The target is a Chloroflexota protein containing an extradiol ring-cleavage dioxygenase LigAB LigA subunit domain. Its binding site combines helical surface with neighboring loops, and the binder is an antibody Fv.

Target sequence: MPTRGIDELVWMALTDSAFREQLLNGHRREVLASLSLTEMEQQAVMAVKADTLEDFAGALCRPAFSMVACL

Starting design: VH: QVQLVQSGAEVKKPGASVKVSCKAFGYTSTDYLIHWVRQAPGQGLEWVGWITPDGIITNYAQKFQGRVTMTRDTSISTAYMELSRLRSDDTAVYYCARSVFDYRSPRFFDYWGQGTMVTVSS VL: DIQMTQSPSSVSASVGDRVTIACRASQSIDSYLNWYQQRPGKAPQLLIYAASTLQSGVPSRFSGSGSGTDFTLTINSLQPEDFATYYCQQSRILRATFGGGTKLEIK

Modelled complex:
């Protein structure tokens, strides 16, 4: 199955608490540097406003972004 | 080698709570999600929720939201499911099951606990 | 949530028969469809994952097919140990859902 860069993002946020905290606490751009996101994916991810992983992932729960995000 | 061992059967009255445990053996439990699935007598399988390997993130089926709490104690490789405000229709066998959580892999429940019967009666 | 519809709810068959069981998803799940066997009084056991891949130790008389929304489990040449209840389950999203089950009974 083809994977998406946002799939990896969500998986890391579910399994790595330090990554998850940085993703949600204003250090998002820094943690995205380690991922292979397309420009469109990065713009979509950076546009999400959410305080919890559940809300963050829900904003990306679409076939175009990530079905892994459909928590 | 891989085994999930659950706590024993429980008999409860309506309004009470129950906490079922699931202890992992034979694998690195921090690499796997734990799901809980229940089965009322003579009925099908019903997903209750999942908990992440570190125990911090949970997700519950809507019908259990507000009544179920899932936790993990990673130091003893044990997951827990607590269901509160019990009703007679919560009478079921409650299973834990593990799944590999890797975005690249298929997801499936390869090992299940033996089940814990919870009976809710007056 | 993704709803799974399984049919038939029961089937009566003889040793040696070929049986097929259908499972339909309310939306595309690609090939993220698993099959489980449950014997009376026992926990479910994984038979097939990713629609068509047999779990280790599962006899070759079991096969799975389908993608998208329509899936089939086939059991060729039924054996006495195959009389059990079978469940499909989608894993396209982490919020798992199961079909209603198919009870396979001896005729």

Residues are numbered sequentially along each chain, not by an antibody scheme. All structures and effects on binding are a model's predictions, presumably reasonable but not measured.

Initially, heavy CDR-H2 lies against target Leu14 and Arg20, heavy CDR-H3 covers the area around target Trp11, and light CDR-L3 meets target Met67, Cys70 and Leu71. Each design is built from and compared with the reference, the best design so far.

The first design carries heavy Phe101→Arg in CDR-H3 and scores level with the start, which remains the reference. Arginine keeps the backbone hydrogen bond to target Trp11 but gives up the ring's packing against Trp11, Leu14, Thr15 and Val68. That packing seems dispensable here.

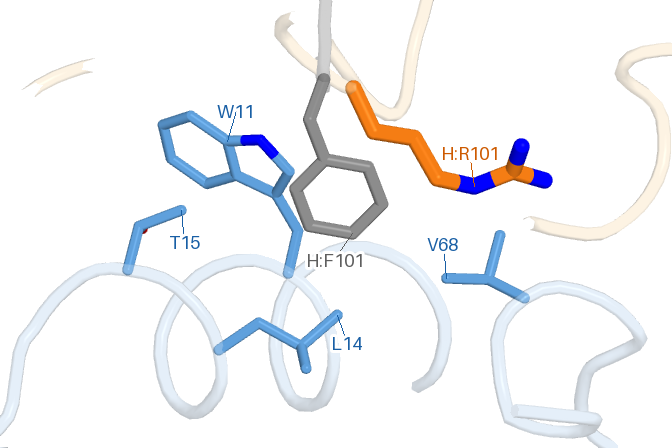
Heavy Phe101→Arg, with the old side chain gray, the new one orange, and target Trp11, Leu14, Thr15 and Val68 blue. In every panel, a dashed line is a polar contact in that particular model; the text goes by what most predictions agree on, which may be fewer bonds.

Heavy Asp31→Gly in CDR-H1 comes out ahead in the prediction and becomes the reference. Neither residue contacts the target consistently, so contacts do not explain the gain. Removing a charge or freeing the backbone may help the loop settle.

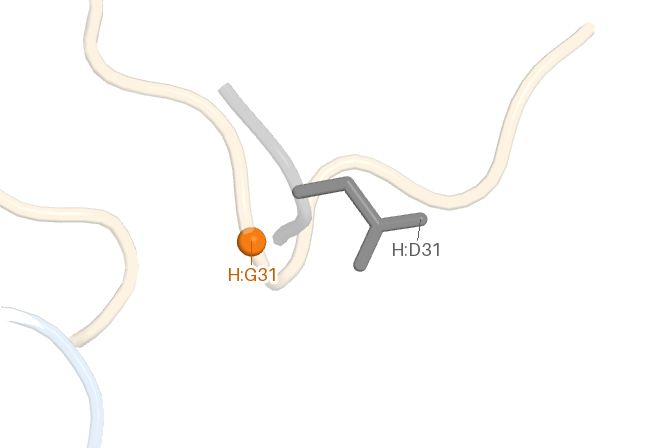
Heavy Asp31→Gly, with no target residue near enough to draw.

Combining heavy Thr52→Val and Ile57→Arg in CDR-H2 gives a design far inferior by the score. In the reference, Thr52 grazes target Leu14, while Ile57 rests against Leu14 and Arg20. The variant cannot be placed reliably. Arginine might repel target Arg20, and valine lacks threonine's hydroxyl, so either could be responsible.

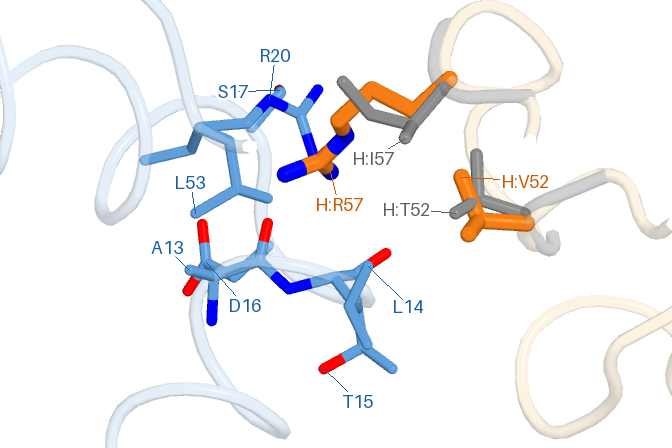
Heavy Thr52→Val and Ile57→Arg, overlaid on the earlier pose near target Leu14, Arg20 and Leu53.

With heavy Phe101→Met and light Ser31→Tyr in CDR-L1, the design scores below the reference. Methionine still touches target Trp11, Leu14 and Thr15, but the backbone hydrogen bond to Trp11 disappears. Light residue 31 skims target Met1 either way, while light Tyr32 loses it. Since arginine kept the hydrogen bond without penalty, its loss may matter, though the light substitution could also contribute.

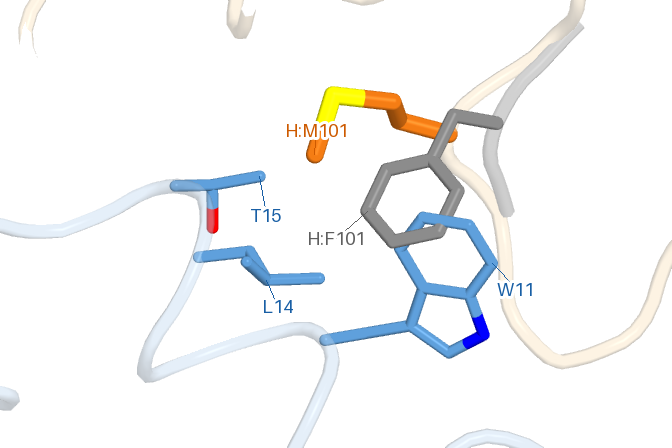
Heavy Phe101→Met beside target Trp11, Leu14 and Thr15.

Heavy Ser105→Gly in CDR-H3 and light Arg92→Tyr in CDR-L3 together score far above the reference, and both are carried forward. Heavy residue 105 has no stable contact in either form, and both light side chains lie against target Met67. The pose shifts, however. Heavy Phe101 gives up its hydrogen bond to target Trp11 and its contacts with Leu14 and Thr15. The heavy Gly31 backbone now hydrogen-bonds to target Trp11 and the Thr15 backbone, and heavy Thr30 reaches target Asp16. This closer seating of CDR-H1 may explain the gain, which cannot be assigned to either substitution alone.

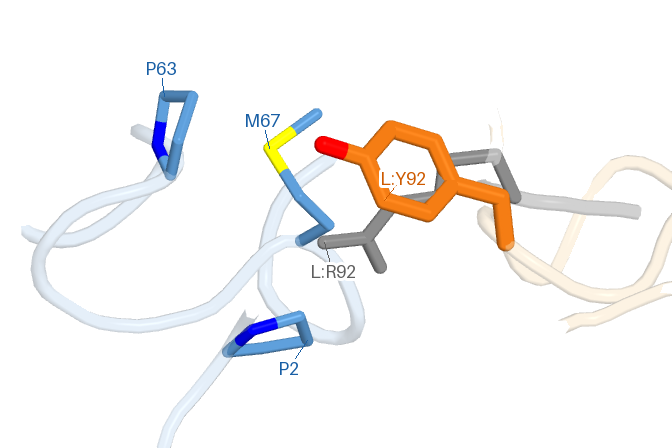
Light Arg92→Tyr beside target Pro2, Pro63 and Met67.

Heavy Leu33→Pro in CDR-H1 with heavy Ser99→Val in CDR-H3 comes out far behind. Proline retains leucine's contacts with target Trp11 and Thr15, and valine meets Trp11 more fully than serine. Yet heavy Gly31 loses its hydrogen bonds and heavy Thr30 leaves target Asp16. Proline's constrained backbone may distort CDR-H1, although valine's role is not isolated.

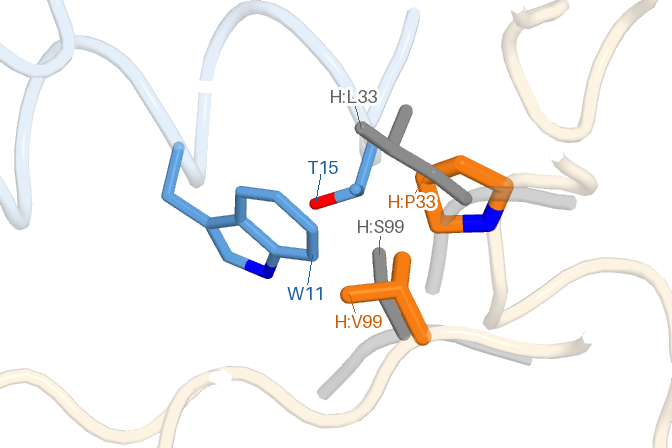
Heavy Leu33→Pro and Ser99→Val beside target Trp11 and Thr15.

The design bearing heavy Thr30→Ala and Thr52→Ile scores far below the reference. Alanine loses target Asp16, and isoleucine only brushes target Leu14, where threonine was well seated. The pose moves: heavy Tyr103 gains target Thr3, Asp7 and Trp11, but the heavy Gly31 hydrogen bonds vanish. Extra bulk at 52 or the lost contact at 30 may unseat CDR-H1.

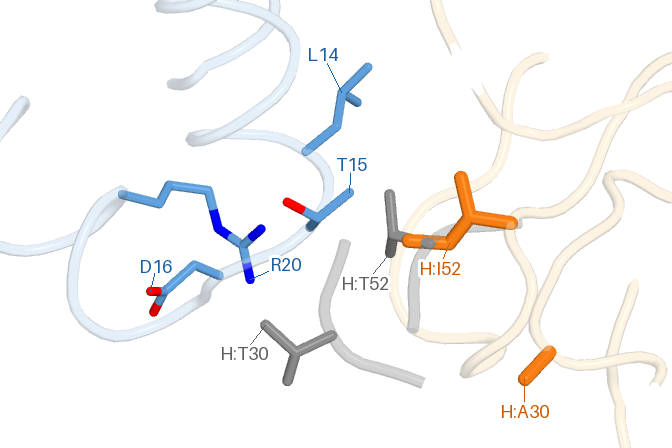
Heavy Thr30→Ala and Thr52→Ile near target Leu14, Thr15, Asp16 and Arg20.

Heavy Ile34→Leu in CDR-H1 plus heavy Pro106→Lys in CDR-H3 is superior by the score and supplies the new reference. Neither position steadily touches the target, before or after. The benefit may come indirectly through loop shape, but the contacts do not show how.

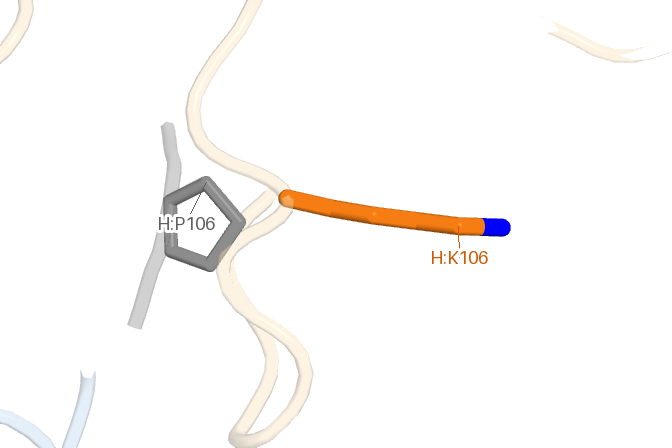
Heavy Pro106→Lys, with no target residue near enough to draw.

Pairing heavy Asn59→Leu in CDR-H2 with light Ile93→Leu in CDR-L3 puts the design far behind in the prediction. Previously, Asn59 just reached target Leu71 and Ile93 lay against target Met67. No dependable pose emerges, leaving it unclear whether the lost polar group or the altered branching is responsible.

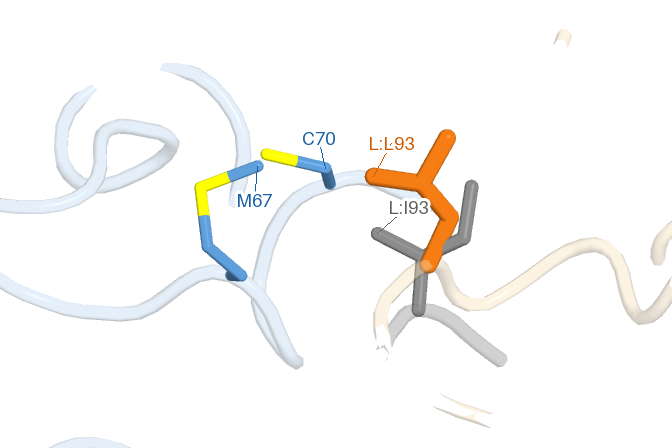
Light Ile93→Leu, overlaid on the earlier pose near target Met67 and Cys70.

Heavy Thr52→Ile, this time with light Arg95→Met in CDR-L3, is far inferior by the score. Isoleucine again loosens the contact with target Leu14, and methionine loses arginine's contact with target Leu71. The repeated decline suggests that isoleucine fits poorly at 52, though it is never tested alone.

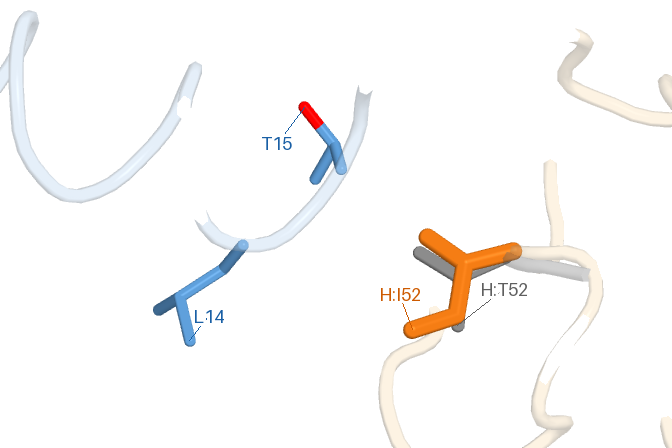
Heavy Thr52→Ile near target Leu14 and Thr15, with the old binder overlaid on the new pose.

On its own, heavy Ile56→Trp in CDR-H2 scores far below the reference. Isoleucine lightly touches target Arg20, whereas tryptophan finds no steady partner. Neighboring heavy Ile57 loses target Leu53 and Glu54, even as CDR-H3 gains contacts. The large ring probably disturbs the seating of CDR-H2.

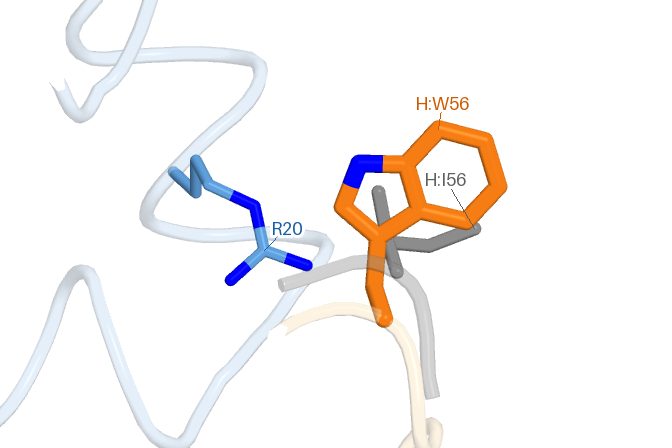
Heavy Ile56→Trp beside target Arg20.

Heavy Ile56→Lys with heavy Tyr103→Phe in CDR-H3 comes out about even, so the reference stands. Lysine grazes target Arg20 as isoleucine did, and its flexibility may let it fit more easily than tryptophan. Residue 103 trades packing against target Arg4 for backbone hydrogen bonding to target Thr3, suggesting that the tyrosine hydroxyl is not essential.

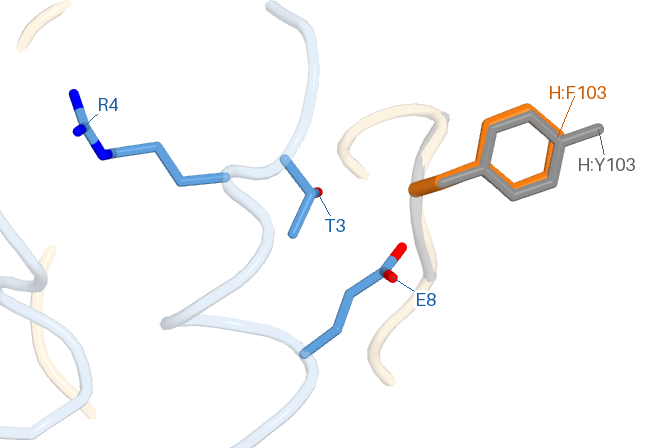
Heavy Tyr103→Phe beside target Thr3, Arg4 and Glu8.

With heavy Thr52→Gly and Tyr103→Leu, the design falls far behind in the prediction. The original side chains meet target Leu14 and Arg4, respectively, but the variant has no reliable placement. Glycine removes a side chain and leucine replaces an aromatic ring, and either loss could matter.

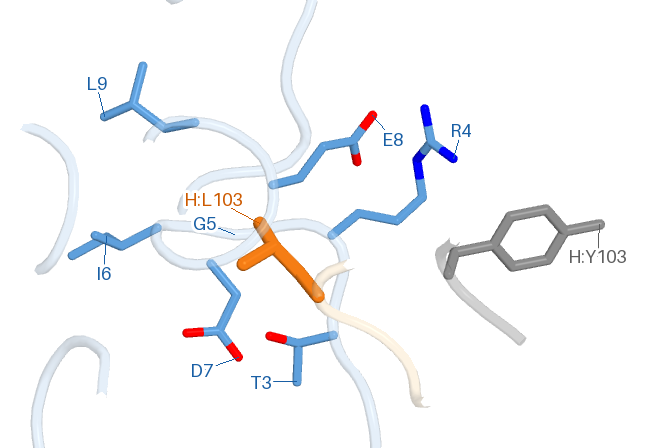
Heavy Tyr103→Leu, overlaid on the earlier pose near target Thr3 through Leu9.

Light Tyr92→Arg and Ile93→Ser together score about the same as the reference and are not retained. Arginine maintains contact with target Met67, while the smaller serine only skims it. Close hydrophobic packing here appears optional, and the earlier large gain may not depend on light Tyr92.

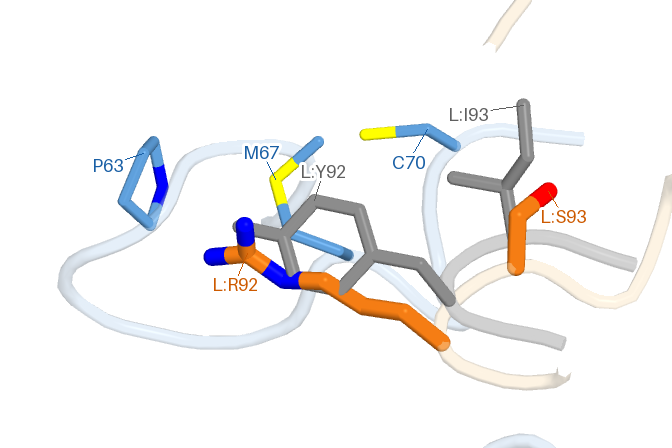
Light Tyr92→Arg and Ile93→Ser beside target Pro63, Met67 and Cys70.

The single substitution heavy Asp54→Asn in CDR-H2 is far inferior by the score. Aspartate touches target Ser17 and forms a salt bridge with target Arg20; with asparagine, the pose becomes uncertain. Because the two side chains are similar in size, the negative charge is probably what matters.

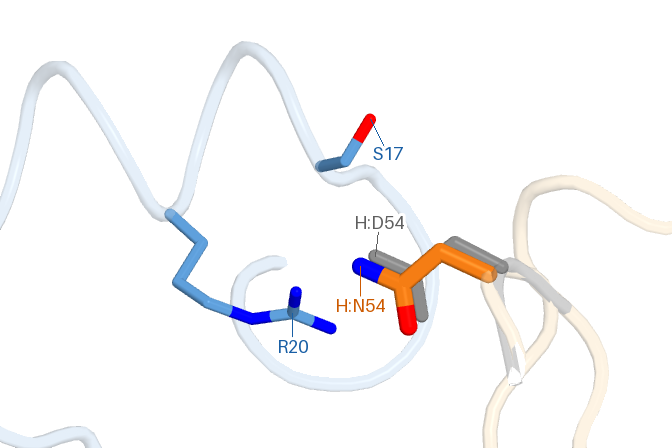
Heavy Asp54→Asn, overlaid on the earlier pose near target Ser17 and Arg20.

Heavy Leu33→Asn with light Ile93→Val scores far below the reference. Leucine lay against target Trp11 and Thr15, and isoleucine against target Met67, but the variant yields no trustworthy pose. Since light position 93 accepted serine in another pairing, the likelier cause is a polar amide replacing the hydrophobic partner of target Trp11.

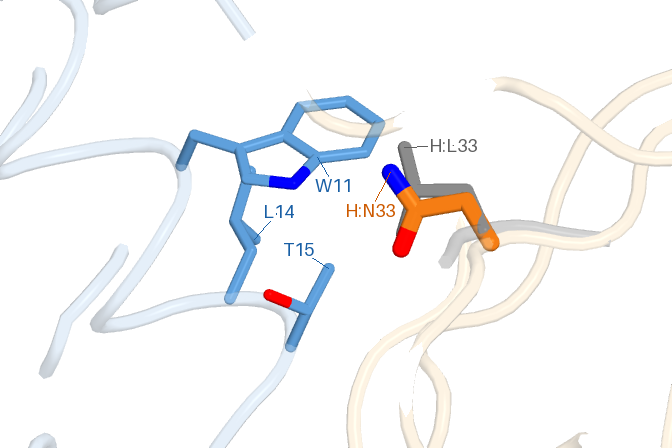
Heavy Leu33→Asn, overlaid on the earlier pose near target Trp11, Leu14 and Thr15.

The best design overall carries heavy Asp31→Gly, Ile34→Leu, Ser105→Gly and Pro106→Lys, together with light Arg92→Tyr. It scores far above the start, and its interface is predicted with confidence.

Final design: VH: QVQLVQSGAEVKKPGASVKVSCKAFGYTSTGYLLHWVRQAPGQGLEWVGWITPDGIITNYAQKFQGRVTMTRDTSISTAYMELSRLRSDDTAVYYCARSVFDYRGKRFFDYWGQGTMVTVSS VL: DIQMTQSPSSVSASVGDRVTIACRASQSIDSYLNWYQQRPGKAPQLLIYAASTLQSGVPSRFSGSGSGTDFTLTINSLQPEDFATYYCQQSYILRATFGGGTKLEIK

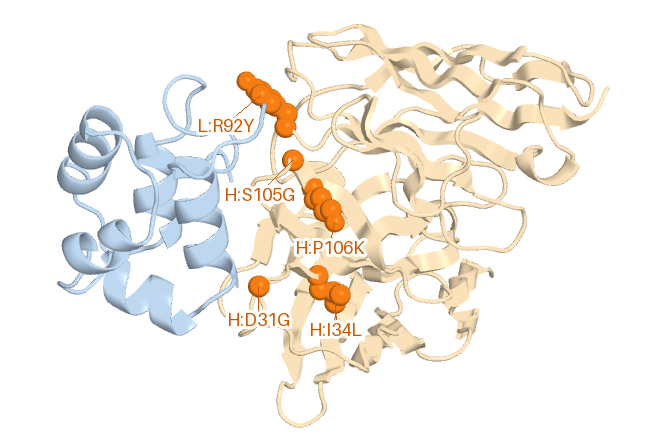
The final complex, with the target pale blue, the binder pale orange, and side chains that differ from the start as orange spheres.

The predictions favor a binder whose CDR-H1 and CDR-H2 fit closely against the target from Trp11 to Arg20. The clearest requirement is a negative charge at heavy 54, facing target Arg20. Glycine is favored at heavy 31, where the backbone hydrogen-bonds to target Trp11 and Thr15. Paired substitutions suggest, less firmly, keeping hydrophobic leucine at heavy 33, small polar threonine at heavy 52 and isoleucine at heavy 57.

Around this core, heavy Trp50 spans target Leu14 and Leu71, heavy Arg107 forms a salt bridge with target Asp7, and light Leu94 meets target Trp11 and Val68, though none is tested by substitution. Heavy 101 and 103 and light 92 and 93 tolerate some changes. The predictions disfavor neutralizing heavy Asp54, placing a bulky ring at heavy 56, and combinations that pull the CDR-H1 backbone away from the target.